Fitting a nanobody to a Bacteroidota response regulator

This site on a response regulator from Bacteroidota poses a problem of mixed chemistry. A strand runs between helices, and hydrophobic side chains lie among acids, histidines and polar backbone groups. A binder has to cover the greasy parts while compensating any polar group that it shields from water.

Target sequence: MKKIAVLDDDLVVLEILEVALGNLYEVKLFDHPNKLISYLDNELPDLIVMDYLLHEKNGDLISKQIKENPVTNHIPIIMFSASILKPEIIENSKCDAYIAKPFDLAELENTIAHHLQNHS

Starting nanobody: QVQLQESGGGLVQAGGSLRLSCAASGRTSSLMMVGWFRQAPGKEREFVATIITILDKIYYTDSVKGRFTISRDNAKNTVYLQMNSLKPDDTAVYYCAATEAYYRDPTRPEFYDYWGQGTQVTVSS

Residues are numbered sequentially along each chain, not by an antibody scheme. Every structure and outcome here reflects a computational view of the interface, and none is a laboratory measurement. Each mutant is made from, and compared with, the working design, meaning the best one so far.

1. Q: What happens when the starting nanobody takes Y102P and F111L, both in CDR3?

A: The pair is predicted to weaken binding and is dropped. Originally, binder Y102 rests against target I90 and Y98 and shares a backbone hydrogen bond with Y98, while binder F111 lies against target H114 and H115. The mutant cannot be placed reliably. Proline lacks a backbone NH and may disturb the pairing, but the two substitutions cannot be separated here.

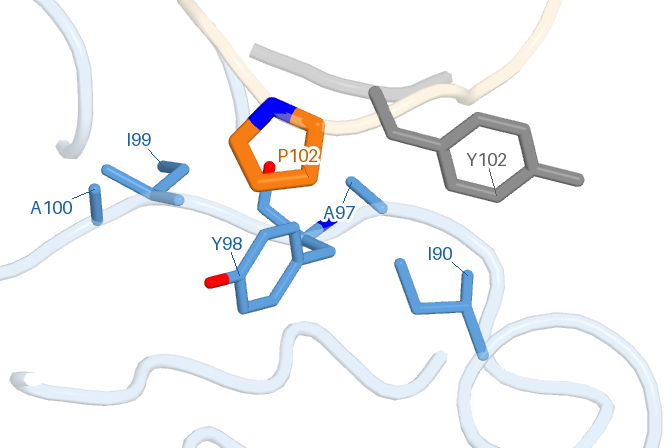
Y102P laid onto the earlier pose near target I90 and Y98, with the old side chain gray, the new one orange and target residues blue. The close-ups each come from a single predicted structure, whose polar contacts are dashed; the discussion ignores those that don't recur across predictions.

2. Q: How does Y102T fare alone?

A: It is computed to be unfavorable, so tyrosine stays. No dependable pose emerges to show what threonine touches. A short, branched side chain plausibly cannot span target I90 and Y98 as the ring does.

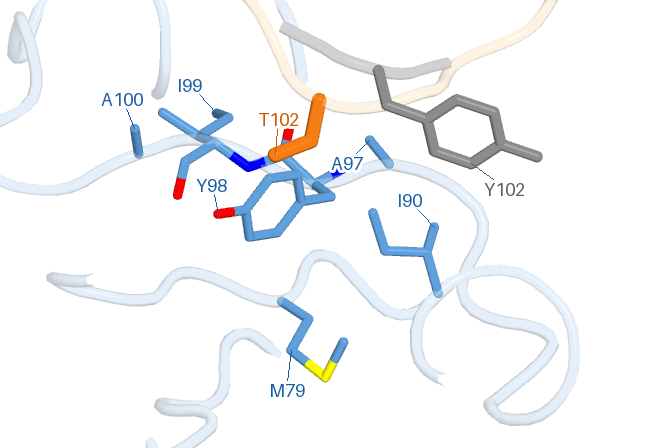
Y102T laid onto the earlier pose, with target M79, I90 and Y98.

3. Q: What does A101V do in CDR3?

A: It is predicted to strengthen binding greatly and enters the working design. Alanine only grazes target Y98, I99 and E107, whereas valine sits firmly against I99 and E107, probably filling spare room with its added methyl groups. Binder L55, Y102 and Y103 also gain contact with target I90, A97 and H114, respectively, although binder F111 loses target H115.

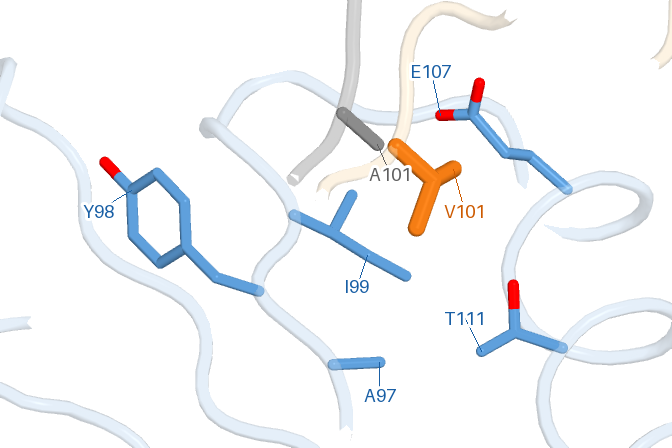
A101V among target Y98, I99 and E107.

4. Q: What follows from Y103H, further along the same loop?

A: This substitution is predicted to stabilize the complex and is kept. Tyrosine touches target A97, T111, H114 and H115 and hydrogen-bonds to T111. Histidine trades all this for a hydrogen bond to target H115. Meanwhile, binder R108 gains a hydrogen bond to target N118, and binder F111 regains target H115. The smaller polar ring may let its neighbors settle better against the helix.

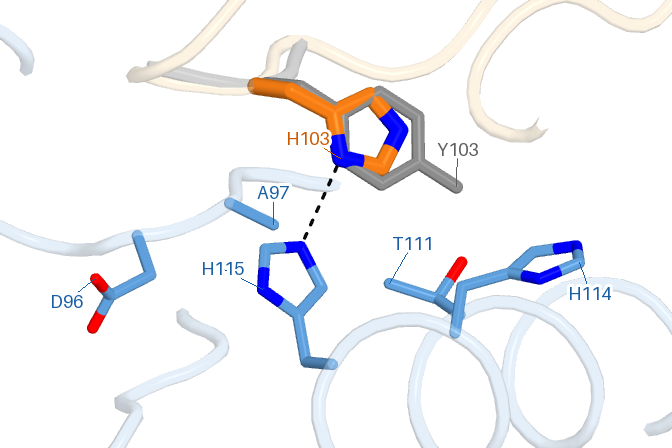
Y103H beside target A97, T111, H114 and H115.

5. Q: What is the effect of adding a hydroxyl in CDR3 through F111Y?

A: Predicted binding is essentially unchanged, and the working design keeps phenylalanine. Tyrosine preserves the ring contacts with target H114 and H115 and adds a hydrogen bond to target N118, against which binder R108 now also rests. The new bond may only repay the cost of taking those groups from water.

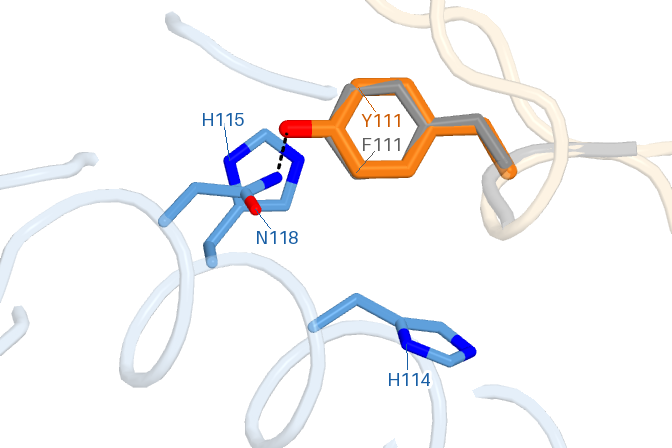
F111Y with target H114, H115 and N118.

6. Q: How do V34I in CDR1 and D113S in CDR3 perform together?

A: They are predicted to boost binding, and both carry forward. Binder position 34 has no consistent target contact with either side chain. Binder D113 holds a negative charge near target E107, while serine is neutral and only brushes it. Relief of repulsion is a likely explanation, though this mutant alone cannot assign the credit.

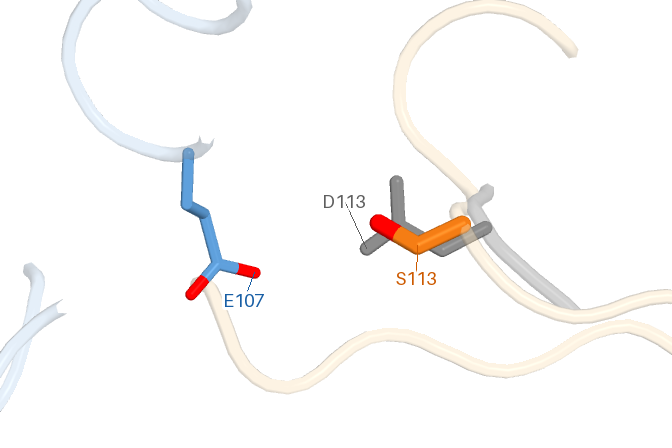
D113S near target E107.

7. Q: What comes of the CDR3 pair R104S and F111A?

A: The combination is computed to be highly unfavorable and is discarded. Binder R104 hydrogen-bonds to the backbone of target I90, E91 and C95, lies along K94 and D96, and pairs its own backbone with D96. In the mutant the nanobody sits differently, with serine just reaching target D10 and alanine keeping none of phenylalanine's hold on the target histidines. Either loss could contribute.

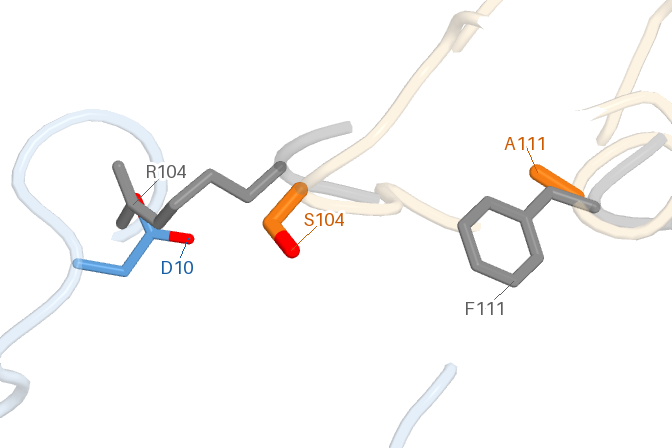
R104S and F111A, with the old binder laid onto the new pose and target D10 drawn.

8. Q: How does the site respond to a larger ring, Y102W?

A: Tryptophan is predicted to diminish binding, so the working design stands. It retains tyrosine's packing and backbone bond and adds contact with target A97, while binder I54 gains target Y98. These contacts do not explain the decline, and they show that touching more of the target need not improve a prediction.

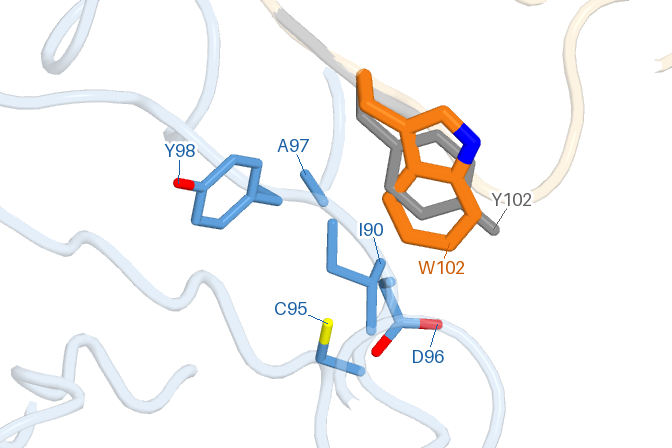
Y102W alongside target I90, A97 and Y98.

9. Q: What about an aliphatic side chain there, Y102I?

A: It is predicted to destabilize the complex severely and is not kept. Isoleucine holds the backbone bond and packing with target Y98 but misses target I90. Binder M32 also loses target Y98, and binder I54 loses target I90. Hydrophobicity alone seems insufficient, and the shape of tyrosine may support the surrounding cluster.

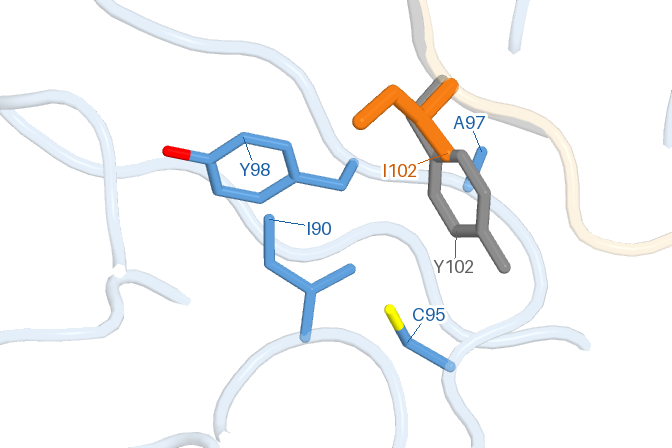
Y102I with target I90, C95, A97 and Y98.

10. Q: What results from I54N in CDR2 combined with R104F in CDR3?

A: Together they are predicted to weaken binding sharply, and neither is adopted. Binder I54 leans on target I90, whereas the polar asparagine merely skims target P87. Phenylalanine keeps the backbone pairing and packing with target D96, but its ring cannot supply arginine's hydrogen bonds to target I90, E91 and C95. Both substitutions remove interactions, and their shares of the loss are unknown.

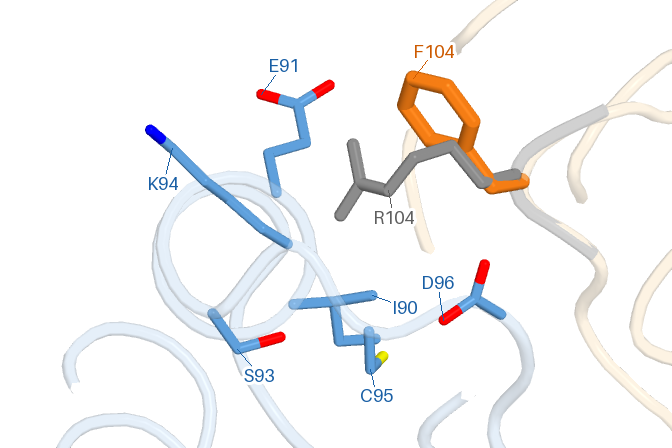
R104F near target I90, E91, C95 and D96.

11. Q: How does CDR3 respond to R108H with F111L?

A: This mutant is computed to be unfavorable and is set aside. In the working design, binder R108 now hydrogen-bonds to the backbone of target H114, and histidine replaces that bond with packing. Leucine touches target H114 but, unlike phenylalanine, not H115. Binder E110 also loses its backbone hydrogen bond to target H114, suggesting a looser grip on this helix.

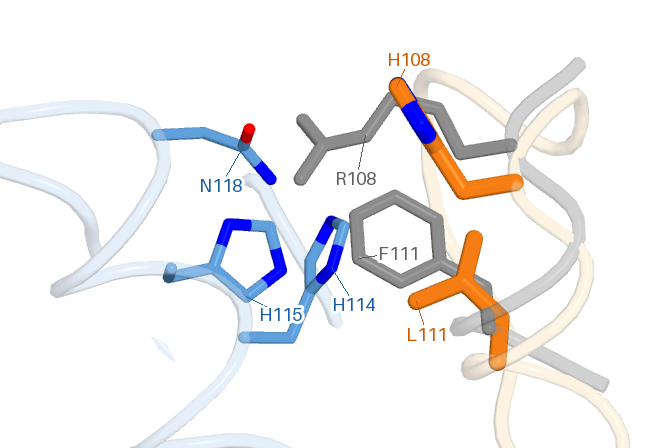
F111L and R108H with target H114, H115 and N118.

12. Q: What does F111L do by itself?

A: It is predicted to diminish binding greatly, so phenylalanine remains. Leucine again misses target H115, and binder E110 again loses its bond to target H114. A flat aromatic ring probably spans the histidines better. The milder loss in the previous mutant suggests that R108H partly compensates, but the contacts do not show how, since binder R108 also rests against target H114 here.

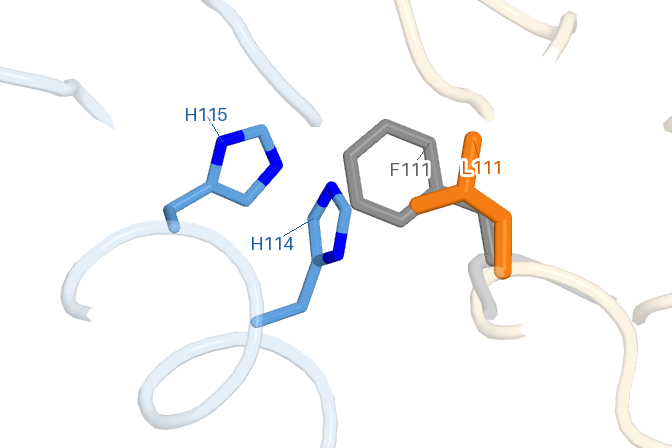
F111L beside target H114 and H115.

13. Q: What happens with S113D, which restores the original CDR3 aspartate?

A: The reversal is predicted to destabilize the complex, and serine stays. A faint, neutral contact with target E107 again becomes a close approach of like charges. Because binder I34 is unchanged, this isolates a benefit from serine, probably through avoided repulsion. Whether V34I helps remains unknown.

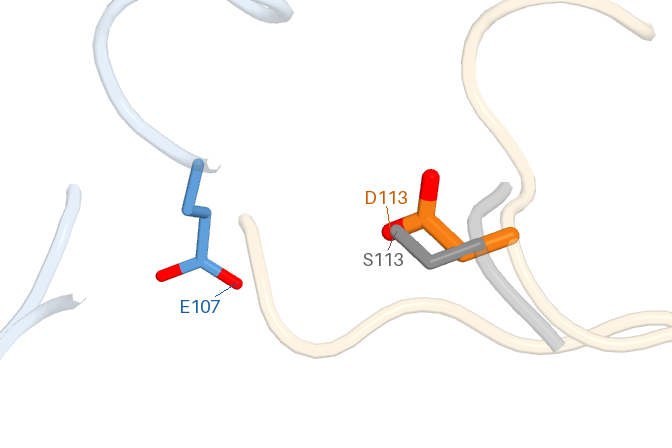
S113D next to target E107.

14. Q: What is the result of Y102G, which leaves no side chain at this CDR3 position?

A: Glycine is computed to be strongly unfavorable and is rejected. The backbone bond to target Y98 survives, but the ring's packing against target I90 and Y98 is gone. A new salt bridge between binder R104 and target E91 does not make up the difference. Backbone pairing apparently needs side-chain support, and glycine may also loosen the loop.

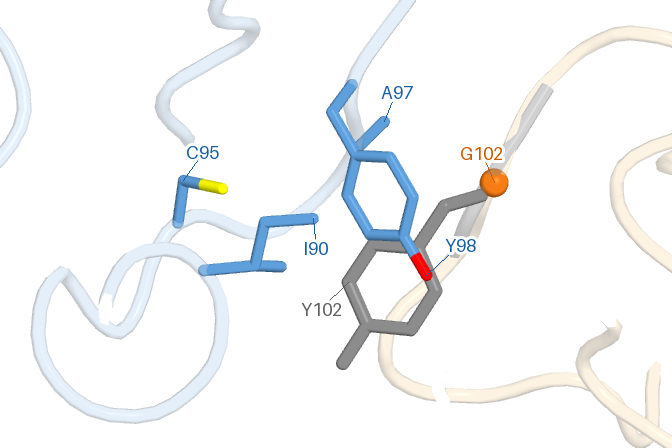
Y102G near target I90, A97 and Y98.

15. Q: How does the single CDR3 substitution R104V fare?

A: It is predicted to weaken binding drastically, leaving the working design unchanged. The mutant has no trustworthy placement, so valine's contacts are unknown. Its short, nonpolar side chain cannot donate arginine's hydrogen bonds to the target backbone at I90, E91 and C95, which likely help anchor the loop.

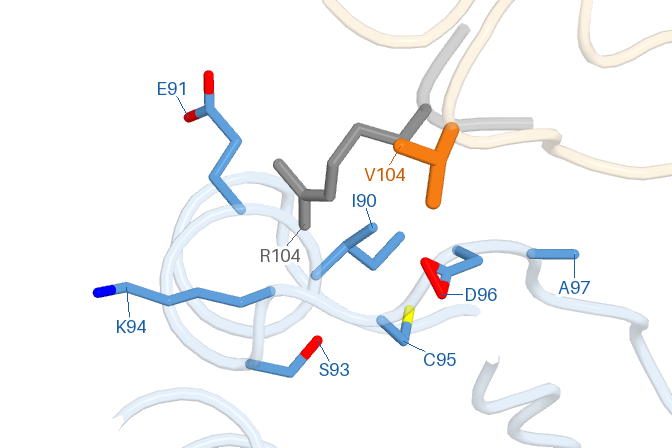
R104V laid onto the earlier pose, with target I90, E91, C95 and D96.

16. Q: What about a neutral, polar side chain there, R104Q?

A: Glutamine is predicted to destabilize the complex greatly, and arginine is retained. The nanobody adopts another pose, with glutamine against target D10 in place of arginine's contacts from target I90 to D96. Hydrogen bonding ability alone seems inadequate. Arginine's reach, positive charge and spread of donors probably suit these backbone carbonyls together.

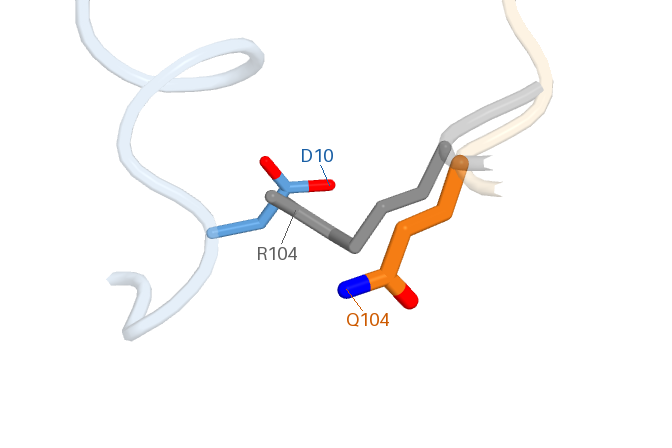
R104Q, with the old binder laid onto the new pose and target D10 shown.

The best design overall is mutant 6, which carries V34I, A101V, Y103H and D113S. It is predicted to bind far better than the starting nanobody, and its interface is modelled with confidence.

Final sequence: QVQLQESGGGLVQAGGSLRLSCAASGRTSSLMMIGWFRQAPGKEREFVATIITILDKIYYTDSVKGRFTISRDNAKNTVYLQMNSLKPDDTAVYYCAATEVYHRDPTRPEFYSYWGQGTQVTVSS

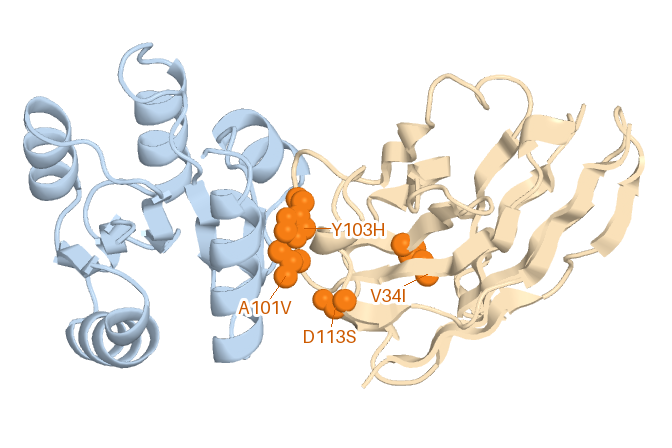
The whole final complex, with the target pale blue, the binder pale orange and side chains that differ from the start as orange spheres.

For this target, the predictions favor an interface carried mainly by CDR3. They favor arginine at binder position 104 to engage the target backbone, and tyrosine at 102 to bridge target I90 and Y98 while pairing with the strand. Binder position 101 suits valine, which fits against target I99 and E107, and 103 suits histidine, which hydrogen-bonds to target H115. At binder position 111, phenylalanine and tyrosine serve about equally against target H114 and H115, and at 113 neutral serine is preferred. Binder M32, I54 and L55 add hydrophobic contact and binder K57 forms a salt bridge with target E91, though none is tested alone.

The predictions argue against replacing binder R104, exchanging binder Y102 for either a smaller residue or tryptophan, removing the ring at binder position 111, or placing aspartate at binder position 113 beside target E107.